Biochemist: Which surface of the target does this nanobody cover?

Structural biologist: A largely helical face of erythropoietin, the hormone that drives red blood cell production, where hydrophobic and charged side chains lie close together. The structures are computed, so every effect on binding is a prediction rather than a measurement.

Biochemist: The target sequence is: MGCAEGCSFRENITVPDTKVNFHAWKRMEVEQQALDVWQGLALLSEGILRGQALLANSSQMSETLQLHVDKAISGLRSLTSLLRALESQKEATSLPDAAASAVPLRTFTVDTLCKFFRIYSNFLRGKLKLYTREACRTGDR

The starting binder is: QLQLVESGGGLVQAGGSMRLSCAASRNFLIYQMGWHRQAPGKQRELVAKIGLLDTDYADSVKGRFTISRDNTKNTVYLQMNSLKVEDTAVYYCAAENLFGGQTYWGQGTQVTVSS

Folding the sequences together gives this model.
Amino acid sequence: MGCAEGCSFRENITVPDTKVNFHAWKRMEVEQQALDVWQGLALLSEGILRGQALLANSSQMSETLQLHVDKAISGLRSLTSLLRALESQKEATSLPDAAASAVPLRTFTVDTLCKFFRIYSNFLRGKLKLYTREACRTGDR
Amino acid sequence: QLQLVESGGGLVQAGGSMRLSCAASRNFLIYQMGWHRQAPGKQRELVAKIGLLDTDYADSVKGRFTISRDNTKNTVYLQMNSLKVEDTAVYYCAAENLFGGQTYWGQGTQVTVSS
Repeated sequence: MGCAEGCSFRENITVPDTKVNFHAWKRMEVEQQALDVWQGLALLSEGILRGQALLANSSQMSETLQLHVDKAISGLRSLTSLLRALESQKEATSLPDAAASAVPLRTFTVDTLCKFFRIYSNFLRGKLKLYTREACRTGDR
Repeated sequence: QLQLVESGGGLVQAGGSMRLSCAASRNFLIYQMGWHRQAPGKQRELVAKIGLLDTDYADSVKGRFTISRDNTKNTVYLQMNSLKVEDTAVYYCAAENLFGGQTYWGQGTQVTVSS
């Protein structure tokens, strides 16, 4: 990440729990899997924007660090677009709003941008990867 | 289920400013939030929307209106500046689940801009 110093936030930033137990994941309903992934995506999106604002206000943002932040924002934006397109291909079958709001998301906080990026990377490699696999299988029905 | 309640509307003179608020009955983290408006005799039209990372505005309000969200207060705002008579309408808050589904609407708040 290259955050040797000055990457600390004045406020803690909320991030999703990225730990995945495959057996527990398989036992979840598709609605719960989707909720977990989308809530994680939303928290990471809010977090990167807040982190950018906090560092900009403190004058800690280098050109190189800003580039990494920009890439993360672009990646999250692309993921949101791709996941929405995937949901559309399942014929407007969508999760009930009540189920989407009923399950609390386990979260943690981070106080540096480097810790934030570690959580972001773990999310991509874990929950997101598993969800896209399952969503495609469910959509083929 | 998700209930949206708008507030902040009223009468304002052209050139003035007004801020609308929309309180959600619960967390809207995974929702794309938006403001729409409907003038008498016209169809409801999108004014502004805010997703996770982006905002979008109707051309007629760009530069004058600003949408924002506060996920900790479950509230979305519409700051309206440089108001024109043609901005007169009932303004509705809307919430759409980011991965699809039903759109939820508020009851609307009247904004009247007098010359």

The first step is L29H in the binder's CDR1, where leucine rests against target A42 and L43. Is it harmful or helpful?

Structural biologist: Harmful, the prediction suggests. Histidine only grazes A42, L43 and E46, and binder Y31 and Y104 each lose a contact with target D97. The ring probably fits this patch less snugly.

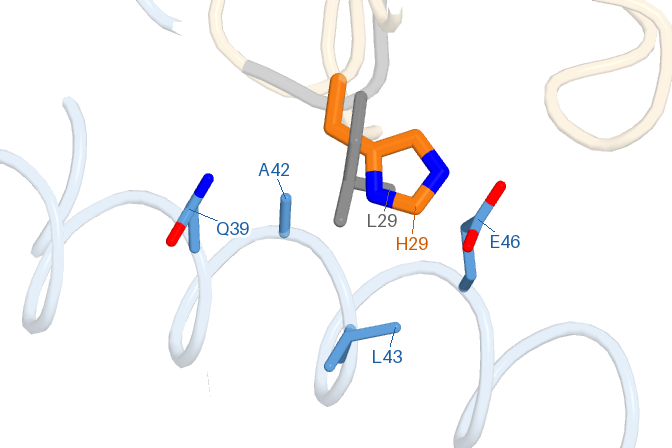
L29H, with the old side chain gray, the new one orange, and target Q39, A42, L43 and E46 blue. Only one of the repeated predictions is pictured each time, with dashes for its possible hydrogen bonds; a bond that most other predictions lack is treated as absent in the text.

Biochemist: Binder L52, in CDR2, sits against target L41 and A42. Weaker or stronger with L52T?

Structural biologist: Much weaker, as modelled. No reliable pose emerges, but threonine may be too short and polar for that hydrophobic spot.

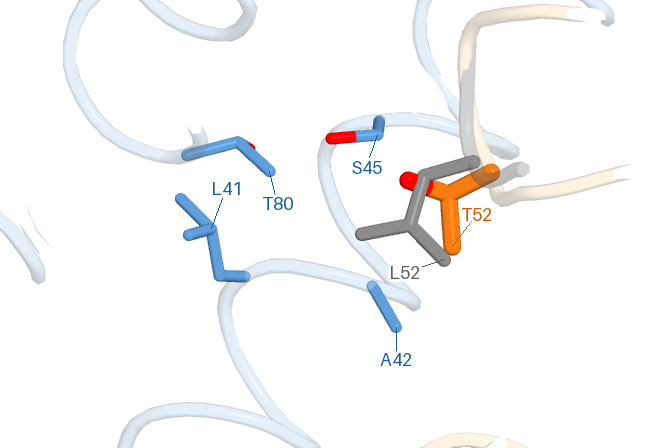
L52T, with target L41, A42, S45 and T80.

Biochemist: In CDR1, R26 forms a salt bridge with target D97 and touches S101. Might R26S weaken binding?

Structural biologist: Yes, it is predicted to. Serine makes no lasting contact, the pose shifts, and binder F99 and Y104 lose their packing against target L95 and D97, respectively. Arginine seems to steady the starting arrangement.

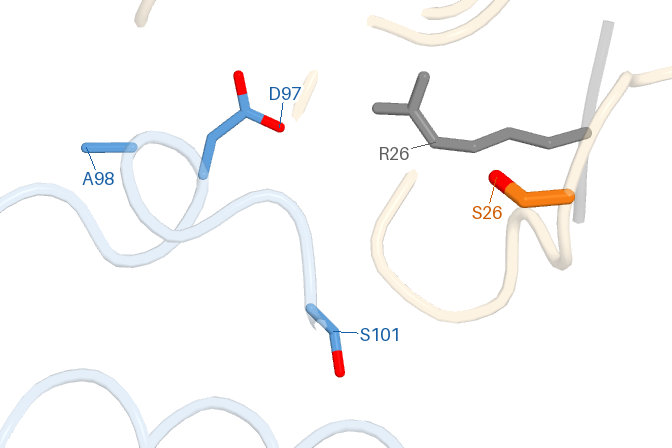
R26S, with target D97, A98 and S101.

Biochemist: Binder Y31 hydrogen-bonds to target D97. Is Y31F favourable or unfavourable?

Structural biologist: Neither; it looks neutral in the model. The bond disappears with the hydroxyl, so it probably contributes little. The starting design remains the current lead.

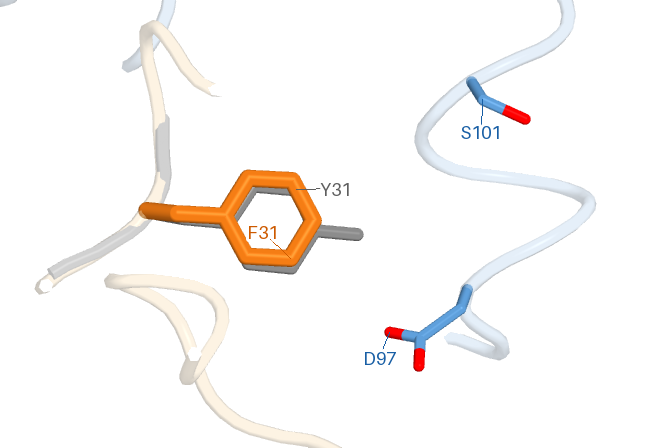
Y31F, with target D97 and S101.

Biochemist: Next door, Q32 just brushes target R84. Does Q32E hurt or help?

Structural biologist: Neither, by the prediction. Glutamate forms a salt bridge with R84, and binder L29 gains contact with target Q39. The cost of stripping water from the charges may cancel the benefit, and Q32 stays.

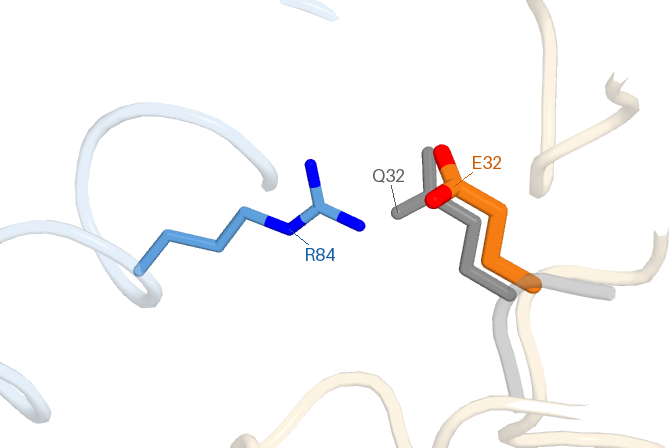
Q32E, with target R84.

Biochemist: G100, in CDR3, has no stable contact with the target. Is the binder weaker or stronger with G100S?

Structural biologist: Stronger, as computed, and this becomes the current lead. Serine has no stable contact either, but binder E96 gains a salt bridge with target R84, L98 packs against R84, and F99 reaches target E31. Meanwhile, the R26 bridge to D97 and the F99 contact with L95 are lost. Serine is less flexible than glycine and may favour a better loop shape.

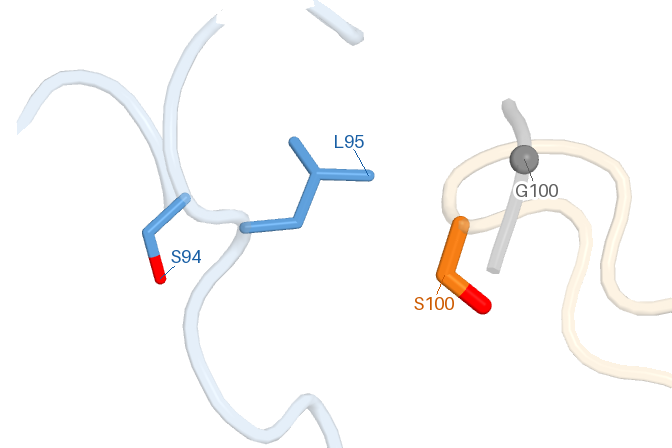
G100S, with target S94 and L95.

Biochemist: Back to binder L29, lying against target A42 and L43. I wonder whether L29R weakens binding.

Structural biologist: It is predicted to strengthen it, in fact, and joins G100S in the current lead. Arginine keeps both contacts and adds a salt bridge with target E46. Its hydrocarbon stem apparently stands in for leucine while its tip reaches the acid.

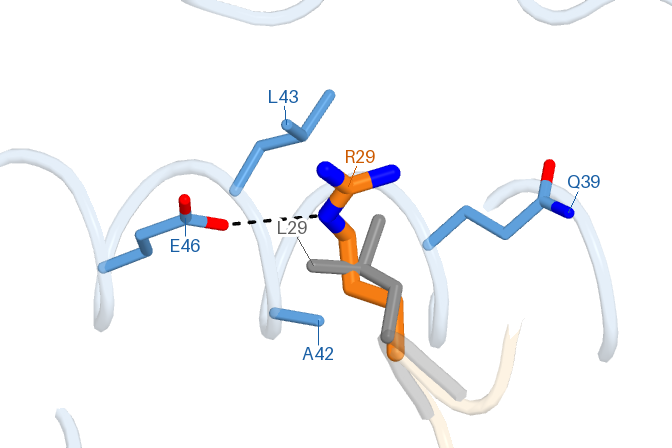
L29R, with target Q39, A42, L43 and E46.

Biochemist: F28, in CDR1, has no consistent partner on the target. Tell me whether F28I is favourable or unfavourable.

Structural biologist: Neither; predicted binding is about the same. Isoleucine finds no partner either, and F28 stays.

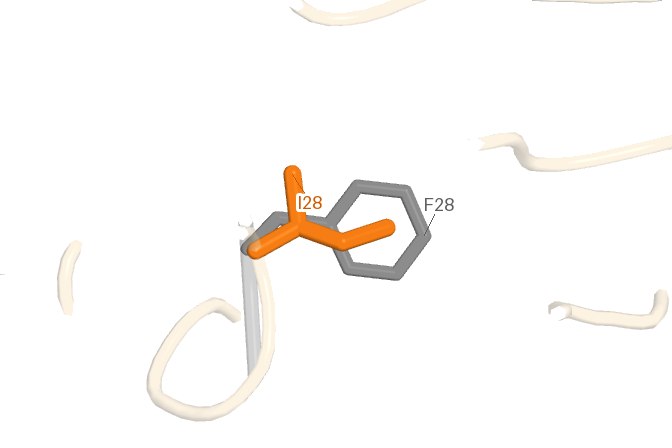
F28I, with no target residue near enough to draw.

Biochemist: In CDR3, L98 lies against target W38 and R84. Is L98K harmful or helpful?

Structural biologist: Very harmful, according to the model. Lysine keeps both contacts and pairs with target E87, and some contacts appear elsewhere. However, the salt bridges from binder E96 to target R84 and binder D54 to target R77 are lost. A positive charge beside R84 may cost more than the new pairing returns.

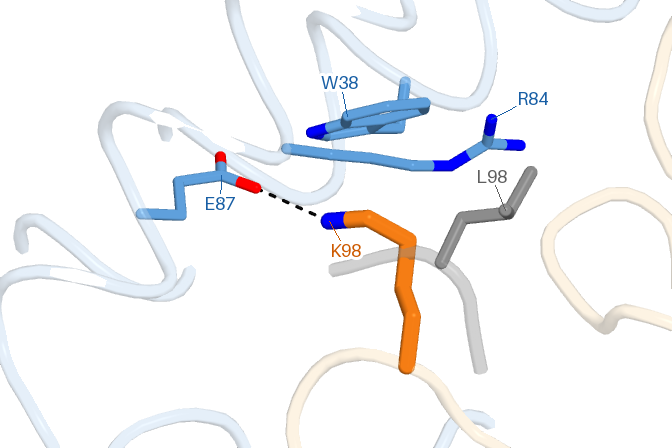
L98K, with target W38, R84 and E87.

Biochemist: In the current lead, S100 skims target L95. Weaker or stronger with S100T?

Structural biologist: Neither, as predicted, so serine stays. Threonine holds no steady contact, though binder R26 now meets target A99. The two side chains may shape the loop similarly.

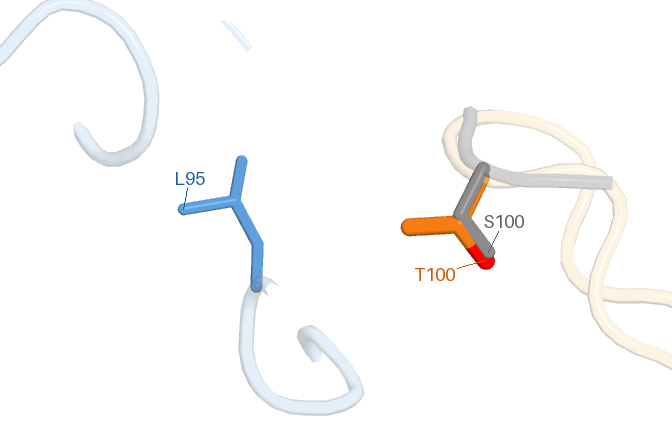
S100T, with target L95.

Biochemist: Returning to binder L52, against target L41 and A42, would L52R make a weaker binder?

Structural biologist: Yes, a far weaker one is predicted. As with threonine, there is no trustworthy pose to interpret. Together, they suggest that this site needs a nonpolar side chain of about leucine's size.

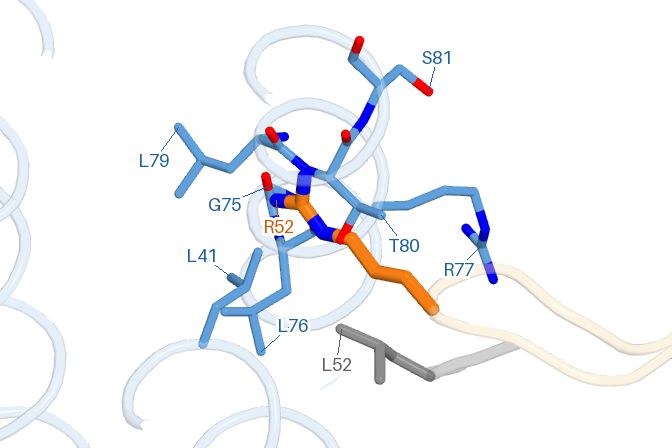
L52R laid onto the earlier design's pose, with target L41, L76, R77 and T80 among the residues drawn.

Biochemist: By now, binder Y31 has no persistent target contact. Is Y31H favourable or unfavourable?

Structural biologist: Neither in the model, and it is not kept. Histidine also makes no lasting contact, which fits the tolerance of phenylalanine here.

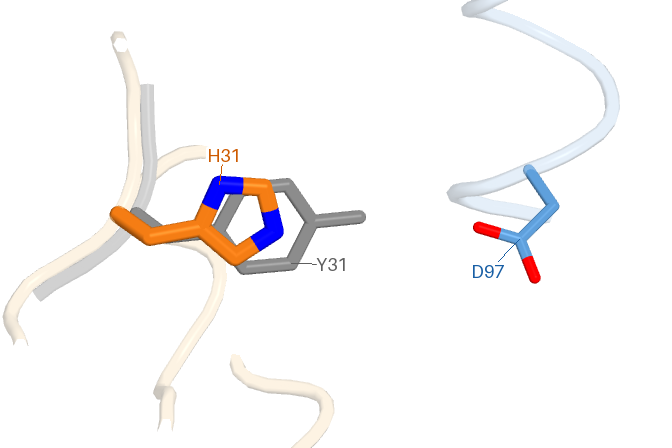
Y31H, with target D97.

Biochemist: L98D replaces the binder leucine touching target W38 and R84. Harmful or helpful?

Structural biologist: Predicted to be very harmful. Aspartate pairs with R84 but leaves W38, and binder E96 and D54 lose their salt bridges. It probably competes with E96 while giving up hydrophobic packing.

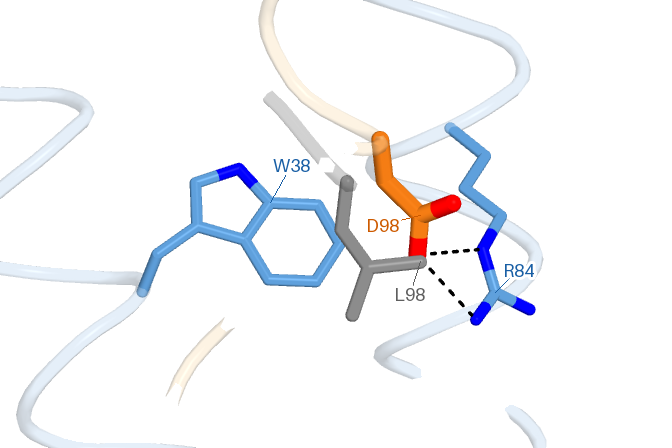
L98D, with target W38 and R84.

Biochemist: F99, in CDR3, rests on target A34, W38 and E87. Weaker or stronger with F99G?

Structural biologist: Neither, as computed, so the current lead stands. Glycine makes only glancing contact with W38, E87 and L95. The contacts don't explain why losing the ring costs so little.

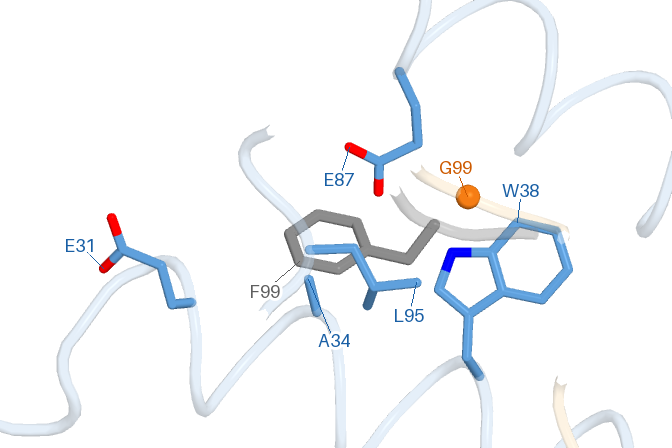
F99G, with target E31, A34, W38, E87 and L95.

Biochemist: L98E puts a longer acid where the binder meets target W38 and R84. Does that weaken binding?

Structural biologist: Yes, greatly, in the prediction. Glutamate also pairs with R84 while losing W38. All three charged replacements break the bridge from binder E96 to R84, so leucine likely suits this spot by covering W38 without disturbing that pair.

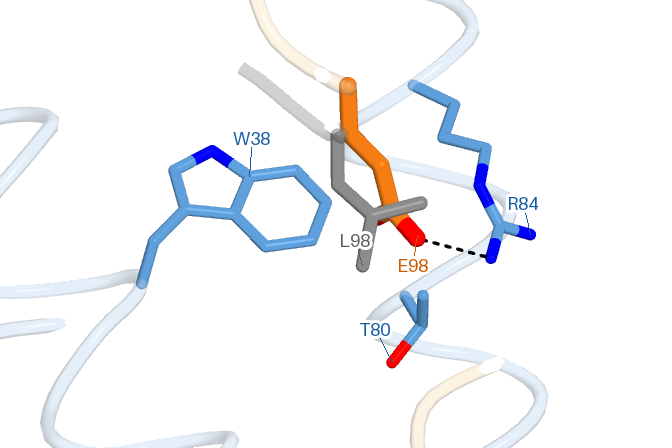
L98E, with target W38, T80 and R84.

Biochemist: Take binder F99 again, on target A34, W38 and E87. Is F99M favourable or unfavourable?

Structural biologist: Favourable, the model indicates, and it enters the current lead. Methionine keeps those contacts and adds target L35. Since glycine roughly matches phenylalanine, the gain probably reflects a flexible chain's better fit rather than bulk.

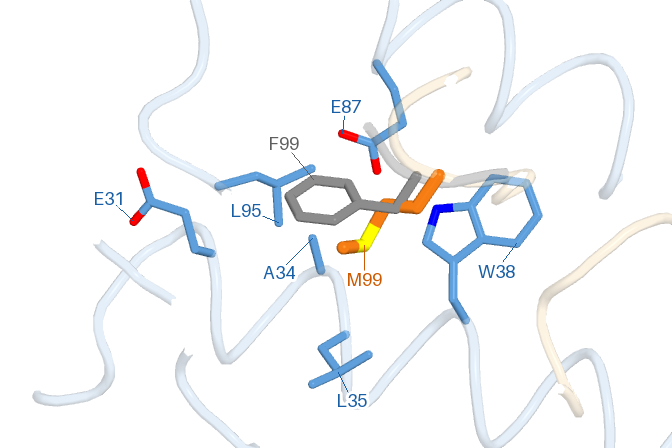
F99M, with target E31, A34, L35, W38, E87 and L95.

Biochemist: Binder R29 touches target A42 and L43 and pairs with E46. Does R29Y hurt or help?

Structural biologist: It hurts predicted binding. Tyrosine retains the packing but loses the salt bridge, and binder D54 no longer packs against target R77. The charge pair seems to be arginine's advantage.

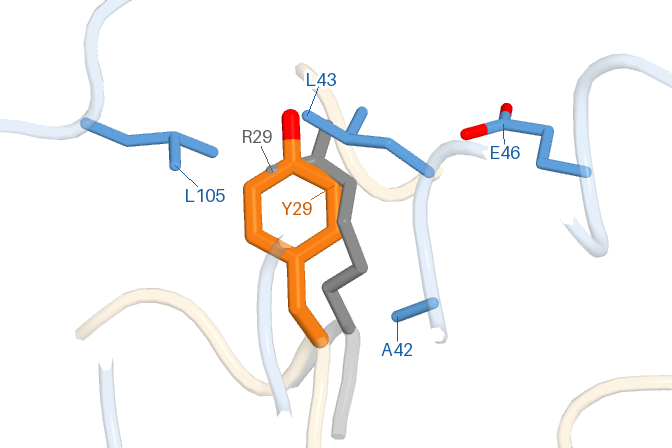
R29Y, with target A42, L43, E46 and L105.

Biochemist: Which design comes out best overall?

Structural biologist: The one carrying L29R, F99M and G100S, which is predicted to bind far better than the start. Its sequence is: QLQLVESGGGLVQAGGSMRLSCAASRNFRIYQMGWHRQAPGKQRELVAKIGLLDTDYADSVKGRFTISRDNTKNTVYLQMNSLKVEDTAVYYCAAENLMSGQTYWGQGTQVTVSS

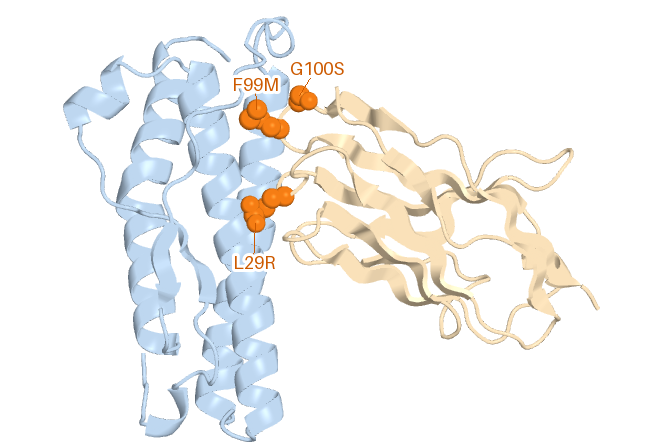
The final complex, with the target pale blue, the binder pale orange, and the side chains from L29R, F99M and G100S as orange spheres.

Biochemist: So what does this target want from a binder?

Structural biologist: The predictions favour hydrophobic packing along its helices: binder I30, L98 and M99 around target W38, L52 on L41 and A42, and L53 against L49 and L76. Salt bridges accompany it, from binder R29, D54 and E96 to target E46, R77 and R84, respectively, and framework N71 hydrogen-bonds to E46.

Among the binder positions varied, they favour a long positive side chain at 29, leucine at 52 and 98, flexible methionine at 99, and serine or threonine at 100. Positions 28 and 31 tolerate the replacements tried. They disfavour histidine or tyrosine at 29, polar or charged residues at 52, and, at least in the starting design, serine at 26. They also argue against either charge at 98, where a new salt bridge comes at the expense of existing contacts.